# Side-chain edits in a minibinder against ribosomal protein bL27

The target was bL27, a protein of the large subunit of the bacterial ribosome. Its modelled binding site comprised short β-strands, the surrounding loops and a single helical residue.

Target sequence: MGRSRGGSGAKNGRDSNPKHLGVKKFGGETVKAGSIIVRQRGTKIHPGNNVMRAKDDSLFATVDGQVVFAEHKNRMTASVSPVKA

The starting design was a minibinder of 92 residues: SEFDIDIAILNDGTVVLAVTRDDLRMAEELREAVRRALEGVPASEVTPERVARIATRFFRARGLRVASVDVEIHEEPPPGSSSEFSLRFELQ

Every binding effect described here was a computational prediction, as was every structure, and nothing was measured. Each variant carried one edit to the binder and was compared with the template, meaning the best design up to that point. The first template was the starting design, which the calculation could not place reliably on the target.

## Leu17 to Tyr

Changing Leu17 to Tyr, in the binder's second strand, was disfavored by the calculation. The edit replaced an aliphatic side chain with a larger aromatic one bearing a hydroxyl. Neither version had a dependable position on the target, so the loss could not be traced to a contact.

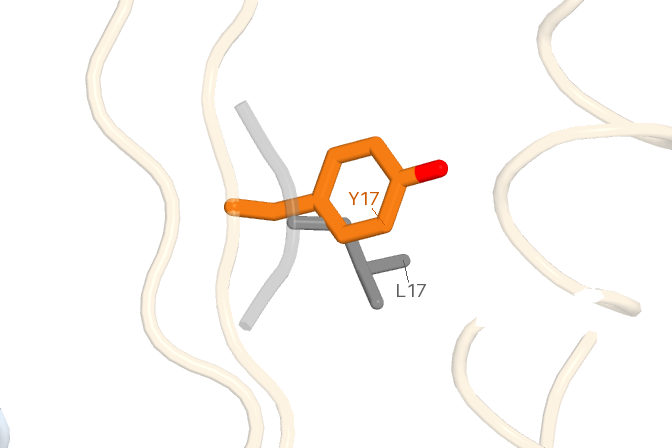
Leu17 to Tyr is shown with the old side chain in gray and the new one in orange; target residues, blue in other close-ups, are too distant to be drawn. Throughout, dashed lines are the polar contacts of just the one model drawn; the description keeps to bonds found in a majority of the models.

## Leu17 to Val

With Leu17 changed to Val, computed binding stayed about the same. Valine is smaller and generally suits a β-strand, but the binder's placement remained uncertain. The template kept Leu17.

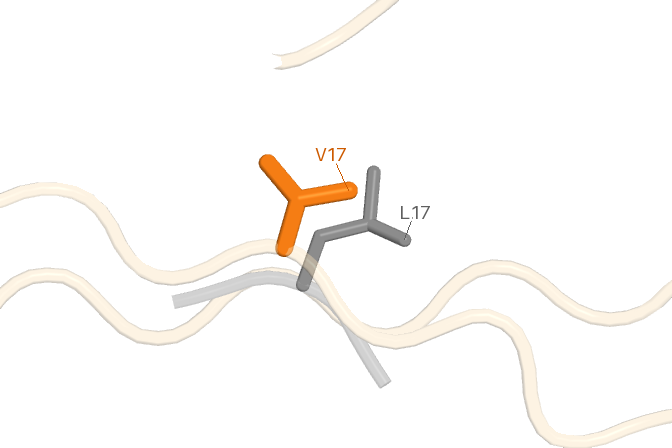
Leu17 to Val is shown with the old binder laid onto the new pose and no target residue near enough to draw.

## Asp6 to Gln

The Asp6 to Gln variant, edited in the first strand, was inferior by the score. The side chain grew longer and lost its negative charge. With the complex poorly defined before and after, the models could not say which change mattered.

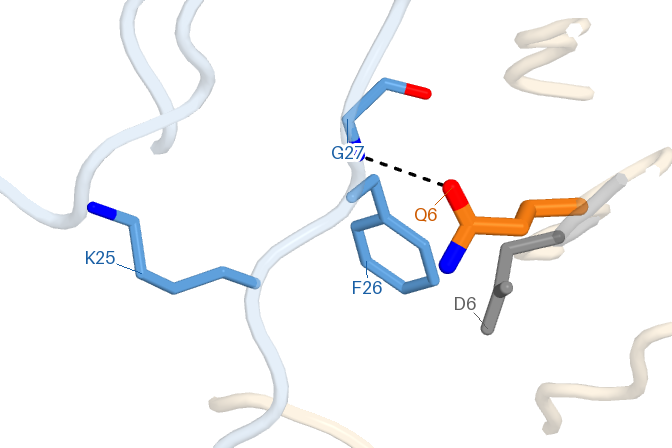
Asp6 to Gln appears near target Lys25, Phe26 and Gly27, with the old binder laid onto the new pose.

## Glu2 to Tyr

Glu2 to Tyr, near the beginning of the first strand, was predicted to be tolerated, with no clear gain or loss. Trading an acid for an aromatic ring left the binding arrangement unresolved, and the edit was not kept.

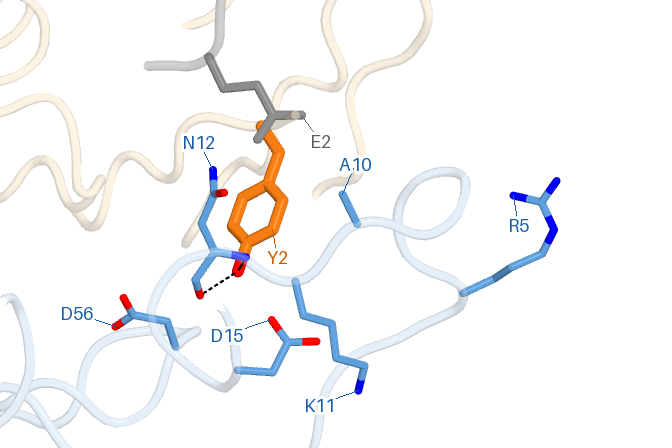
Glu2 to Tyr is drawn with target Arg5, Ala10, Lys11, Asn12, Asp15 and Asp56.

## Asp6 to Ile

When Asp6 was changed to Ile, computed binding went down. A branched hydrophobic side chain thus failed to improve on aspartate, as the polar glutamine had. Again, neither model was reliable enough to supply an explanation.

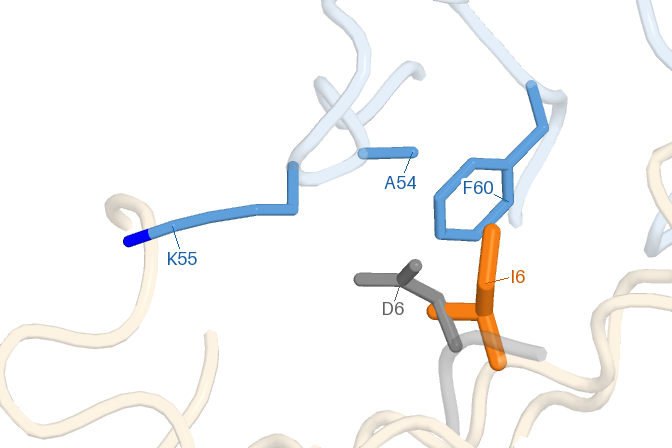
Asp6 to Ile is shown beside target Ala54, Lys55 and Phe60.

## Glu84 to His

Glu84 to His, in the fourth strand, was far superior by the score. The binder now took a well-defined position, with His84 resting against target Met52. A largely neutral imidazole ring plausibly made a better neighbor for methionine than a carboxylate, which is costly to shield from water. This was an inference, since the surroundings of the old glutamate were uncertain. The variant became the template.

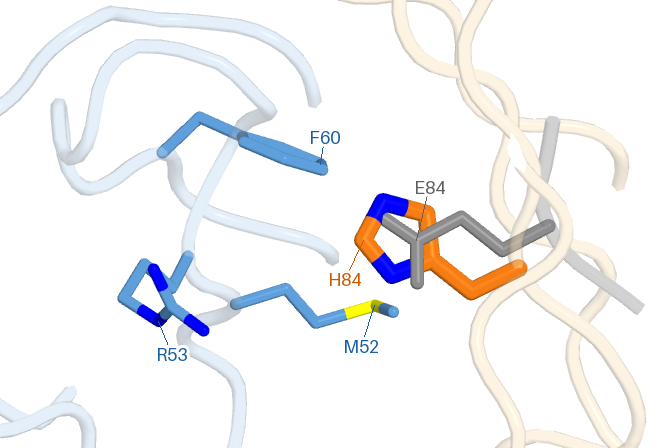
Glu84 to His is shown with target Met52, Arg53 and Phe60.

## Ala18 to Ser

On the His84 template, Ala18 to Ser in the second strand was predicted to be damaging. The alanine had nestled against target Gly34 and Phe60, whereas serine kept only the Phe60 contact. Its hydroxyl gained no hydrogen bond to the target, which suggested that a polar group was a poor match for this nonpolar spot.

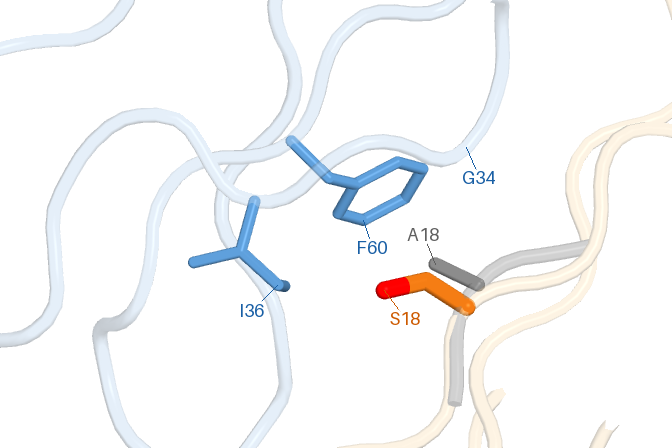
Ala18 to Ser appears with target Gly34, Ile36 and Phe60.

## Asp6 to Val

Changing Asp6 to Val sent computed binding sharply down. In the template, this first-strand aspartate lay against target Ala54 and Phe60 and formed a hydrogen bond to the backbone of target Lys55. With valine, the binder could no longer be placed with confidence. A valine side chain cannot make that hydrogen bond, which probably accounted for part of the loss.

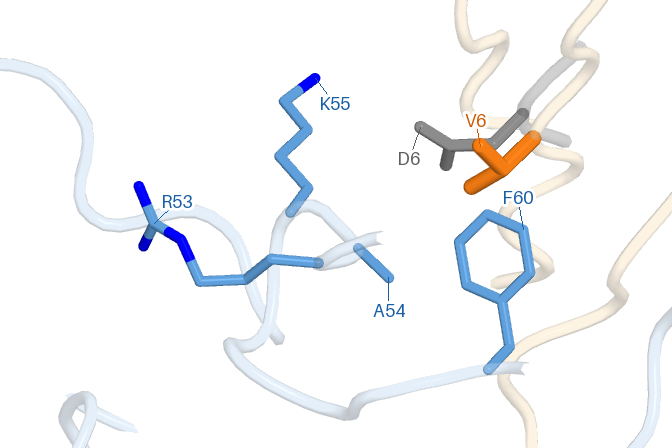
Asp6 to Val is drawn alongside target Arg53, Ala54, Lys55 and Phe60.

## His84 to Tyr

His84 to Tyr was strongly disfavored by the calculation. Tyrosine formed a hydrogen bond to the backbone of target Arg53 but gave up histidine's contact with target Met52. Elsewhere, binder Ala18 lost touch with target Gly34. The longer ring system may have shifted the binder's seating, at a cost that the new hydrogen bond did not repay.

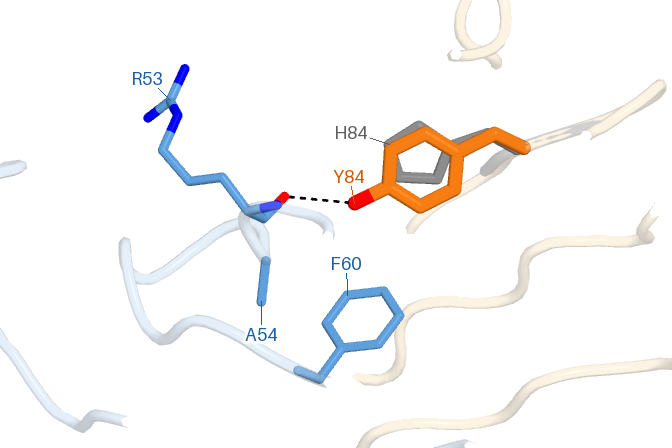
His84 to Tyr is shown with target Arg53, Ala54 and Phe60, the old binder superimposed on the new pose.

## His84 to Phe

The His84 to Phe variant was inferior to the template by the score, though less severely than the tyrosine variant. The phenyl ring leaned on target Phe60 instead of target Met52. An aromatic ring alone was apparently not enough at this position, and histidine's smaller size or its polar nitrogens may have mattered.

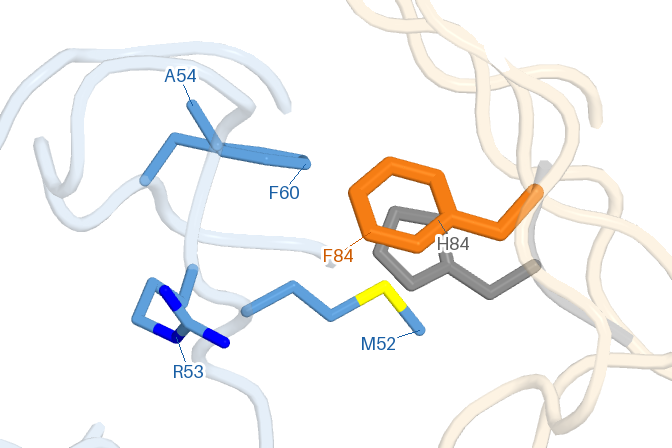
His84 to Phe appears among target Met52, Arg53, Ala54 and Phe60.

## Thr20 to Trp

Thr20 to Trp, in the second strand, was predicted to be highly damaging. Thr20 had been linked to target Arg39 by a backbone hydrogen bond, and with tryptophan the complex lost its defined arrangement. A backbone bond does not in itself require threonine, so the likelier cause was an indole too bulky for a place where the chains ran close together.

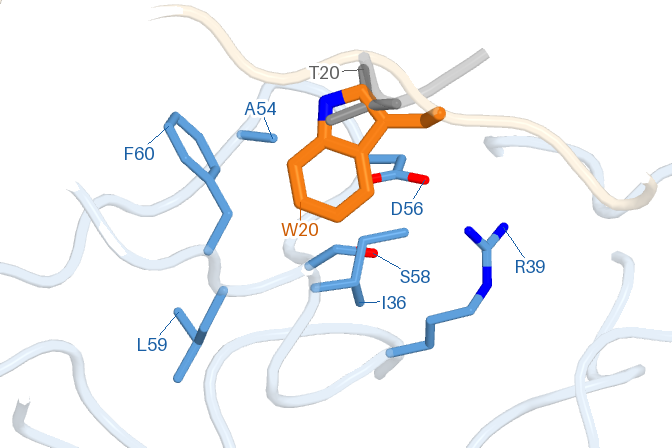
Thr20 to Trp is drawn with target Ile36, Arg39, Ala54, Asp56, Ser58, Leu59 and Phe60.

## Asp6 to Ala

With Asp6 shortened to Ala, computed binding went down. Alanine still touched target Phe60 but lost the contact with target Ala54 and the hydrogen bond to the Lys55 backbone.

The effects spread across the sheet. Binder Glu72 and His74 came against target Lys55, binder Ser86 left it, and binder His84 parted from target Met52. Asp6 therefore seemed to help set the alignment of the wider interface.

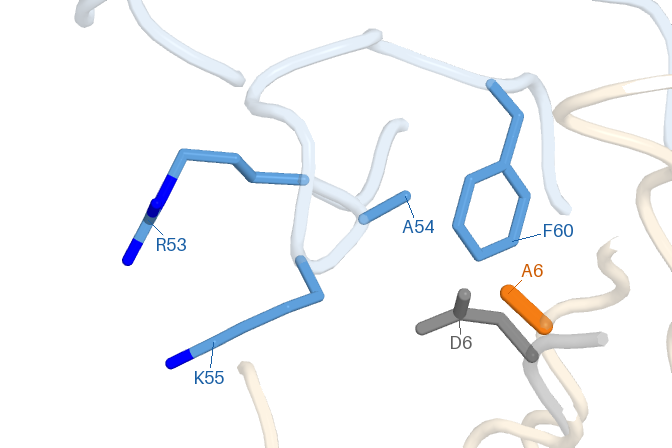
Asp6 to Ala is shown next to target Arg53, Ala54, Lys55 and Phe60.

## Asp6 to Asn

Asp6 to Asn was far inferior by the score. Yet asparagine preserved the contacts with target Ala54 and Phe60 and the hydrogen bond to the Lys55 backbone, so the contacts did not explain the result.

Every replacement tried at this position removed a negative charge and fared worse, which suggested that the charge was useful near target Lys55. Charge alone, however, could not explain why the similarly shaped asparagine cost more than alanine.

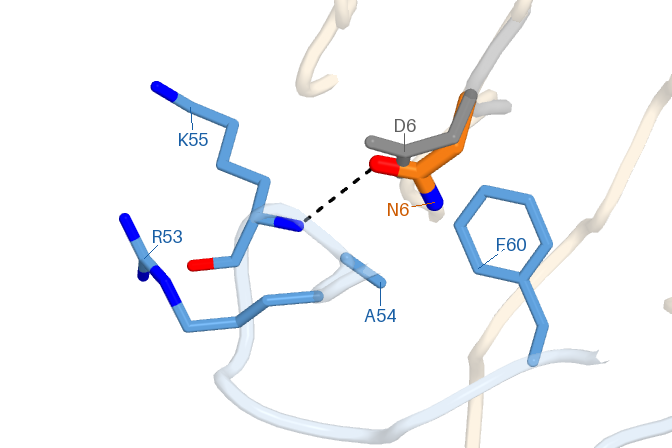
Asp6 to Asn appears with target Arg53, Ala54, Lys55 and Phe60.

## His84 to Met

The edit of His84 to Met was disfavored by the calculation. Like phenylalanine, the flexible methionine settled against target Phe60 and left target Met52. All three replacements for histidine lost the Met52 contact, which pointed to a specific fit that greater hydrophobicity could not replace. The template retained His84.

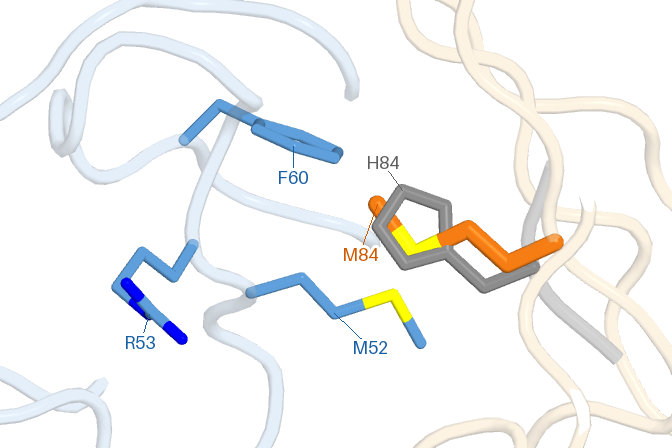
His84 to Met is drawn beside target Met52, Arg53 and Phe60.

## Leu24 to Glu

When Leu24 in the binder's first helix was changed to Glu, computed binding went up. The leucine had made no consistent contact with the target, while glutamate just grazed target His20 and Lys24. Such light contact hardly explained the gain by packing. Attraction to the lysine, or better solvation of the helix surface, was more plausible. Glu24 joined His84 in the template.

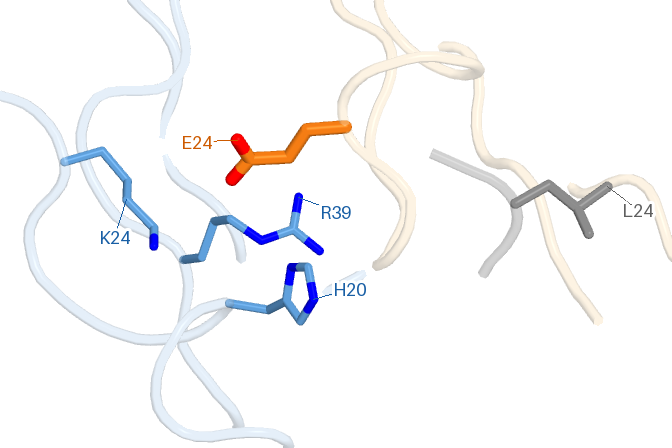
Leu24 to Glu is shown with target His20, Lys24 and Arg39, the old binder laid onto the new pose.

## Arg21 to Ser

Arg21 to Ser, in the loop after the second strand, was predicted to be advantageous. The backbone hydrogen bond to target Arg39 persisted, and the new contacts appeared elsewhere. Binder Glu24 formed a salt bridge with target Lys24, and binder Asp4 came to lie against target Lys55.

Removing a long, positive side chain near target Arg39 may have eased repulsion or crowding and let the binder settle more closely. Ser21 was carried forward with Glu24 and His84.

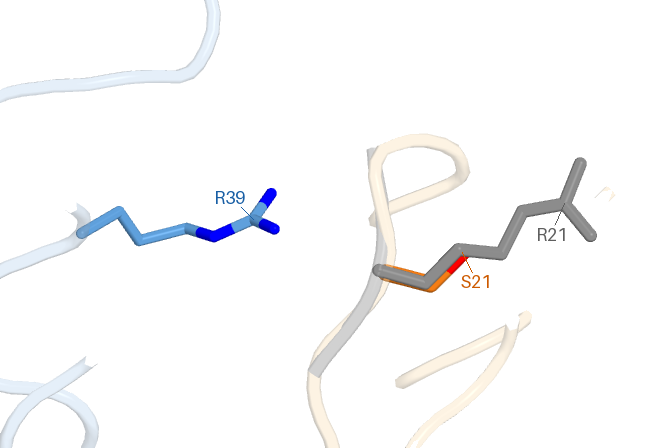
Arg21 to Ser is shown next to target Arg39.

## Arg88 to His

Changing Arg88 to His, in the fourth strand, gave a variant inferior by the score. Arginine had lain against target Lys55, whereas histidine made no lasting contact with the target. Although arginine and lysine are both positive, their long hydrocarbon segments can pack together, and histidine probably lacked the reach to do so.

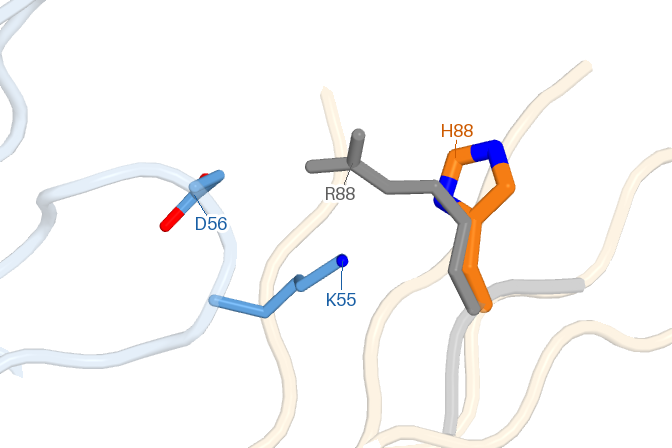
Arg88 to His appears with target Lys55 and Asp56.

## Ala18 to Ile

Ala18 to Ile was heavily disfavored by the calculation. In this template alanine touched only target Phe60, and isoleucine reached target Gly34 and Ile36 as well. Binder Leu10 also gained a contact with target Thr62, and binder Glu24 a hydrogen bond to target His20.

Against those gains, binder Asp6 separated from target Phe60, and binder Val16 from target Ala33 and Thr62. The larger side chain seemed to act as a wedge, adding contacts of its own while displacing its neighbors. Together with the serine result, this suggested that position 18 needed to be both small and nonpolar.

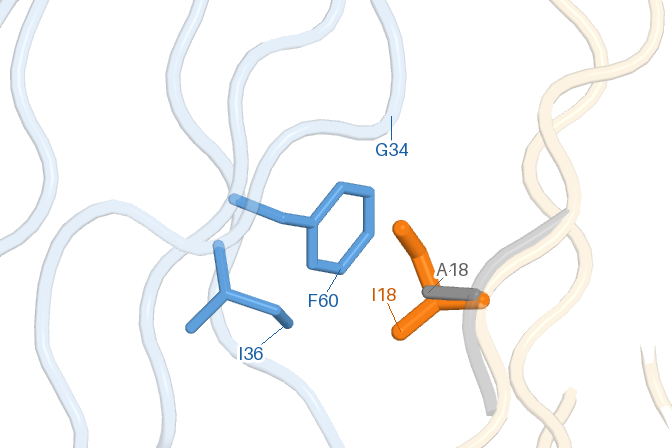
Ala18 to Ile is drawn with target Gly34, Ile36 and Phe60, the old binder superimposed on the new pose.

## Asp4 to Lys

With Asp4 in the first strand changed to Lys, computed binding went down steeply. The aspartate had rested against target Lys55 while also lying near the like charge of target Asp56. A lysine might in principle have paired with that acid, but the variant had no reliable placement at all. Repulsion from Lys55 may have outweighed any attraction to Asp56, and the template kept Asp4.

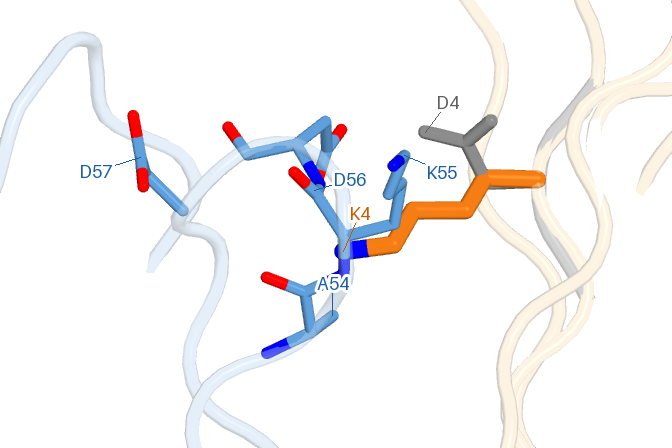
Asp4 to Lys is shown with target Ala54, Lys55, Asp56 and Asp57, the variant laid onto the earlier design's pose.

## The final template: Arg21 to Ser, Leu24 to Glu and Glu84 to His

The best design overall combined Arg21 to Ser, Leu24 to Glu and Glu84 to His. It was far superior to the starting design by the score, and its interface was predicted with confidence.

Final sequence: SEFDIDIAILNDGTVVLAVTSDDERMAEELREAVRRALEGVPASEVTPERVARIATRFFRARGLRVASVDVEIHEEPPPGSSSHFSLRFELQ

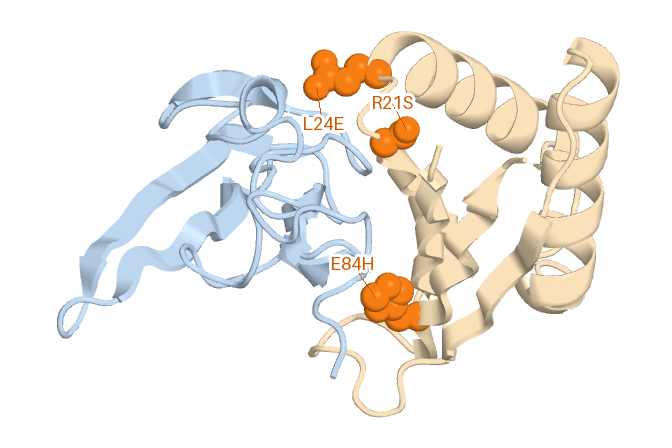
The whole final complex is shown with the target in pale blue, the binder in pale orange and the side chains that differ from the start as orange spheres.

## What the predictions favored in a bL27 binder

The predictions favored a close fit of modestly sized side chains over the target's nonpolar patch. Binder His84, Ala8 and Pro78 gathered around target Met52, and histidine outranked Glu, Tyr, Phe and Met at position 84. Binder Asp6, Val16 and Ala18 covered target Phe60, with alanine preferred at position 18 to both a polar and a larger residue. Binder Thr20 lay against target Ile36 and Asp56 and formed a hydrogen bond to the latter.

Around target Lys55, the calculation preferred to keep the acids of the first strand. Binder Asp6, which bonded to that lysine's backbone, outranked every substitute tried, and binder Asp4 did not tolerate charge reversal. Binder Glu72 and Asp70 formed salt bridges with the same lysine, although neither was tested by an edit. Binder Ser86 and Arg88 also lay against it, and the long arginine was preferred to histidine.

Near target His20, Lys24 and Arg39, the favored binder surface had a small neutral residue at position 21 and an acid at position 24. Binder Asp22 added a salt bridge to target Arg39, and binder Arg31 a hydrogen bond to the backbone of target Ala33, both likewise untested.

The predictions argued against adding bulk at binder positions 18 and 20, removing the acid at position 6, putting a positive charge at position 4, and exchanging His84 for a more hydrophobic residue. New contacts were a poor guide on their own, since both Tyr84 and Ile18 gained some while losing established ones, and computed binding fell sharply in each case.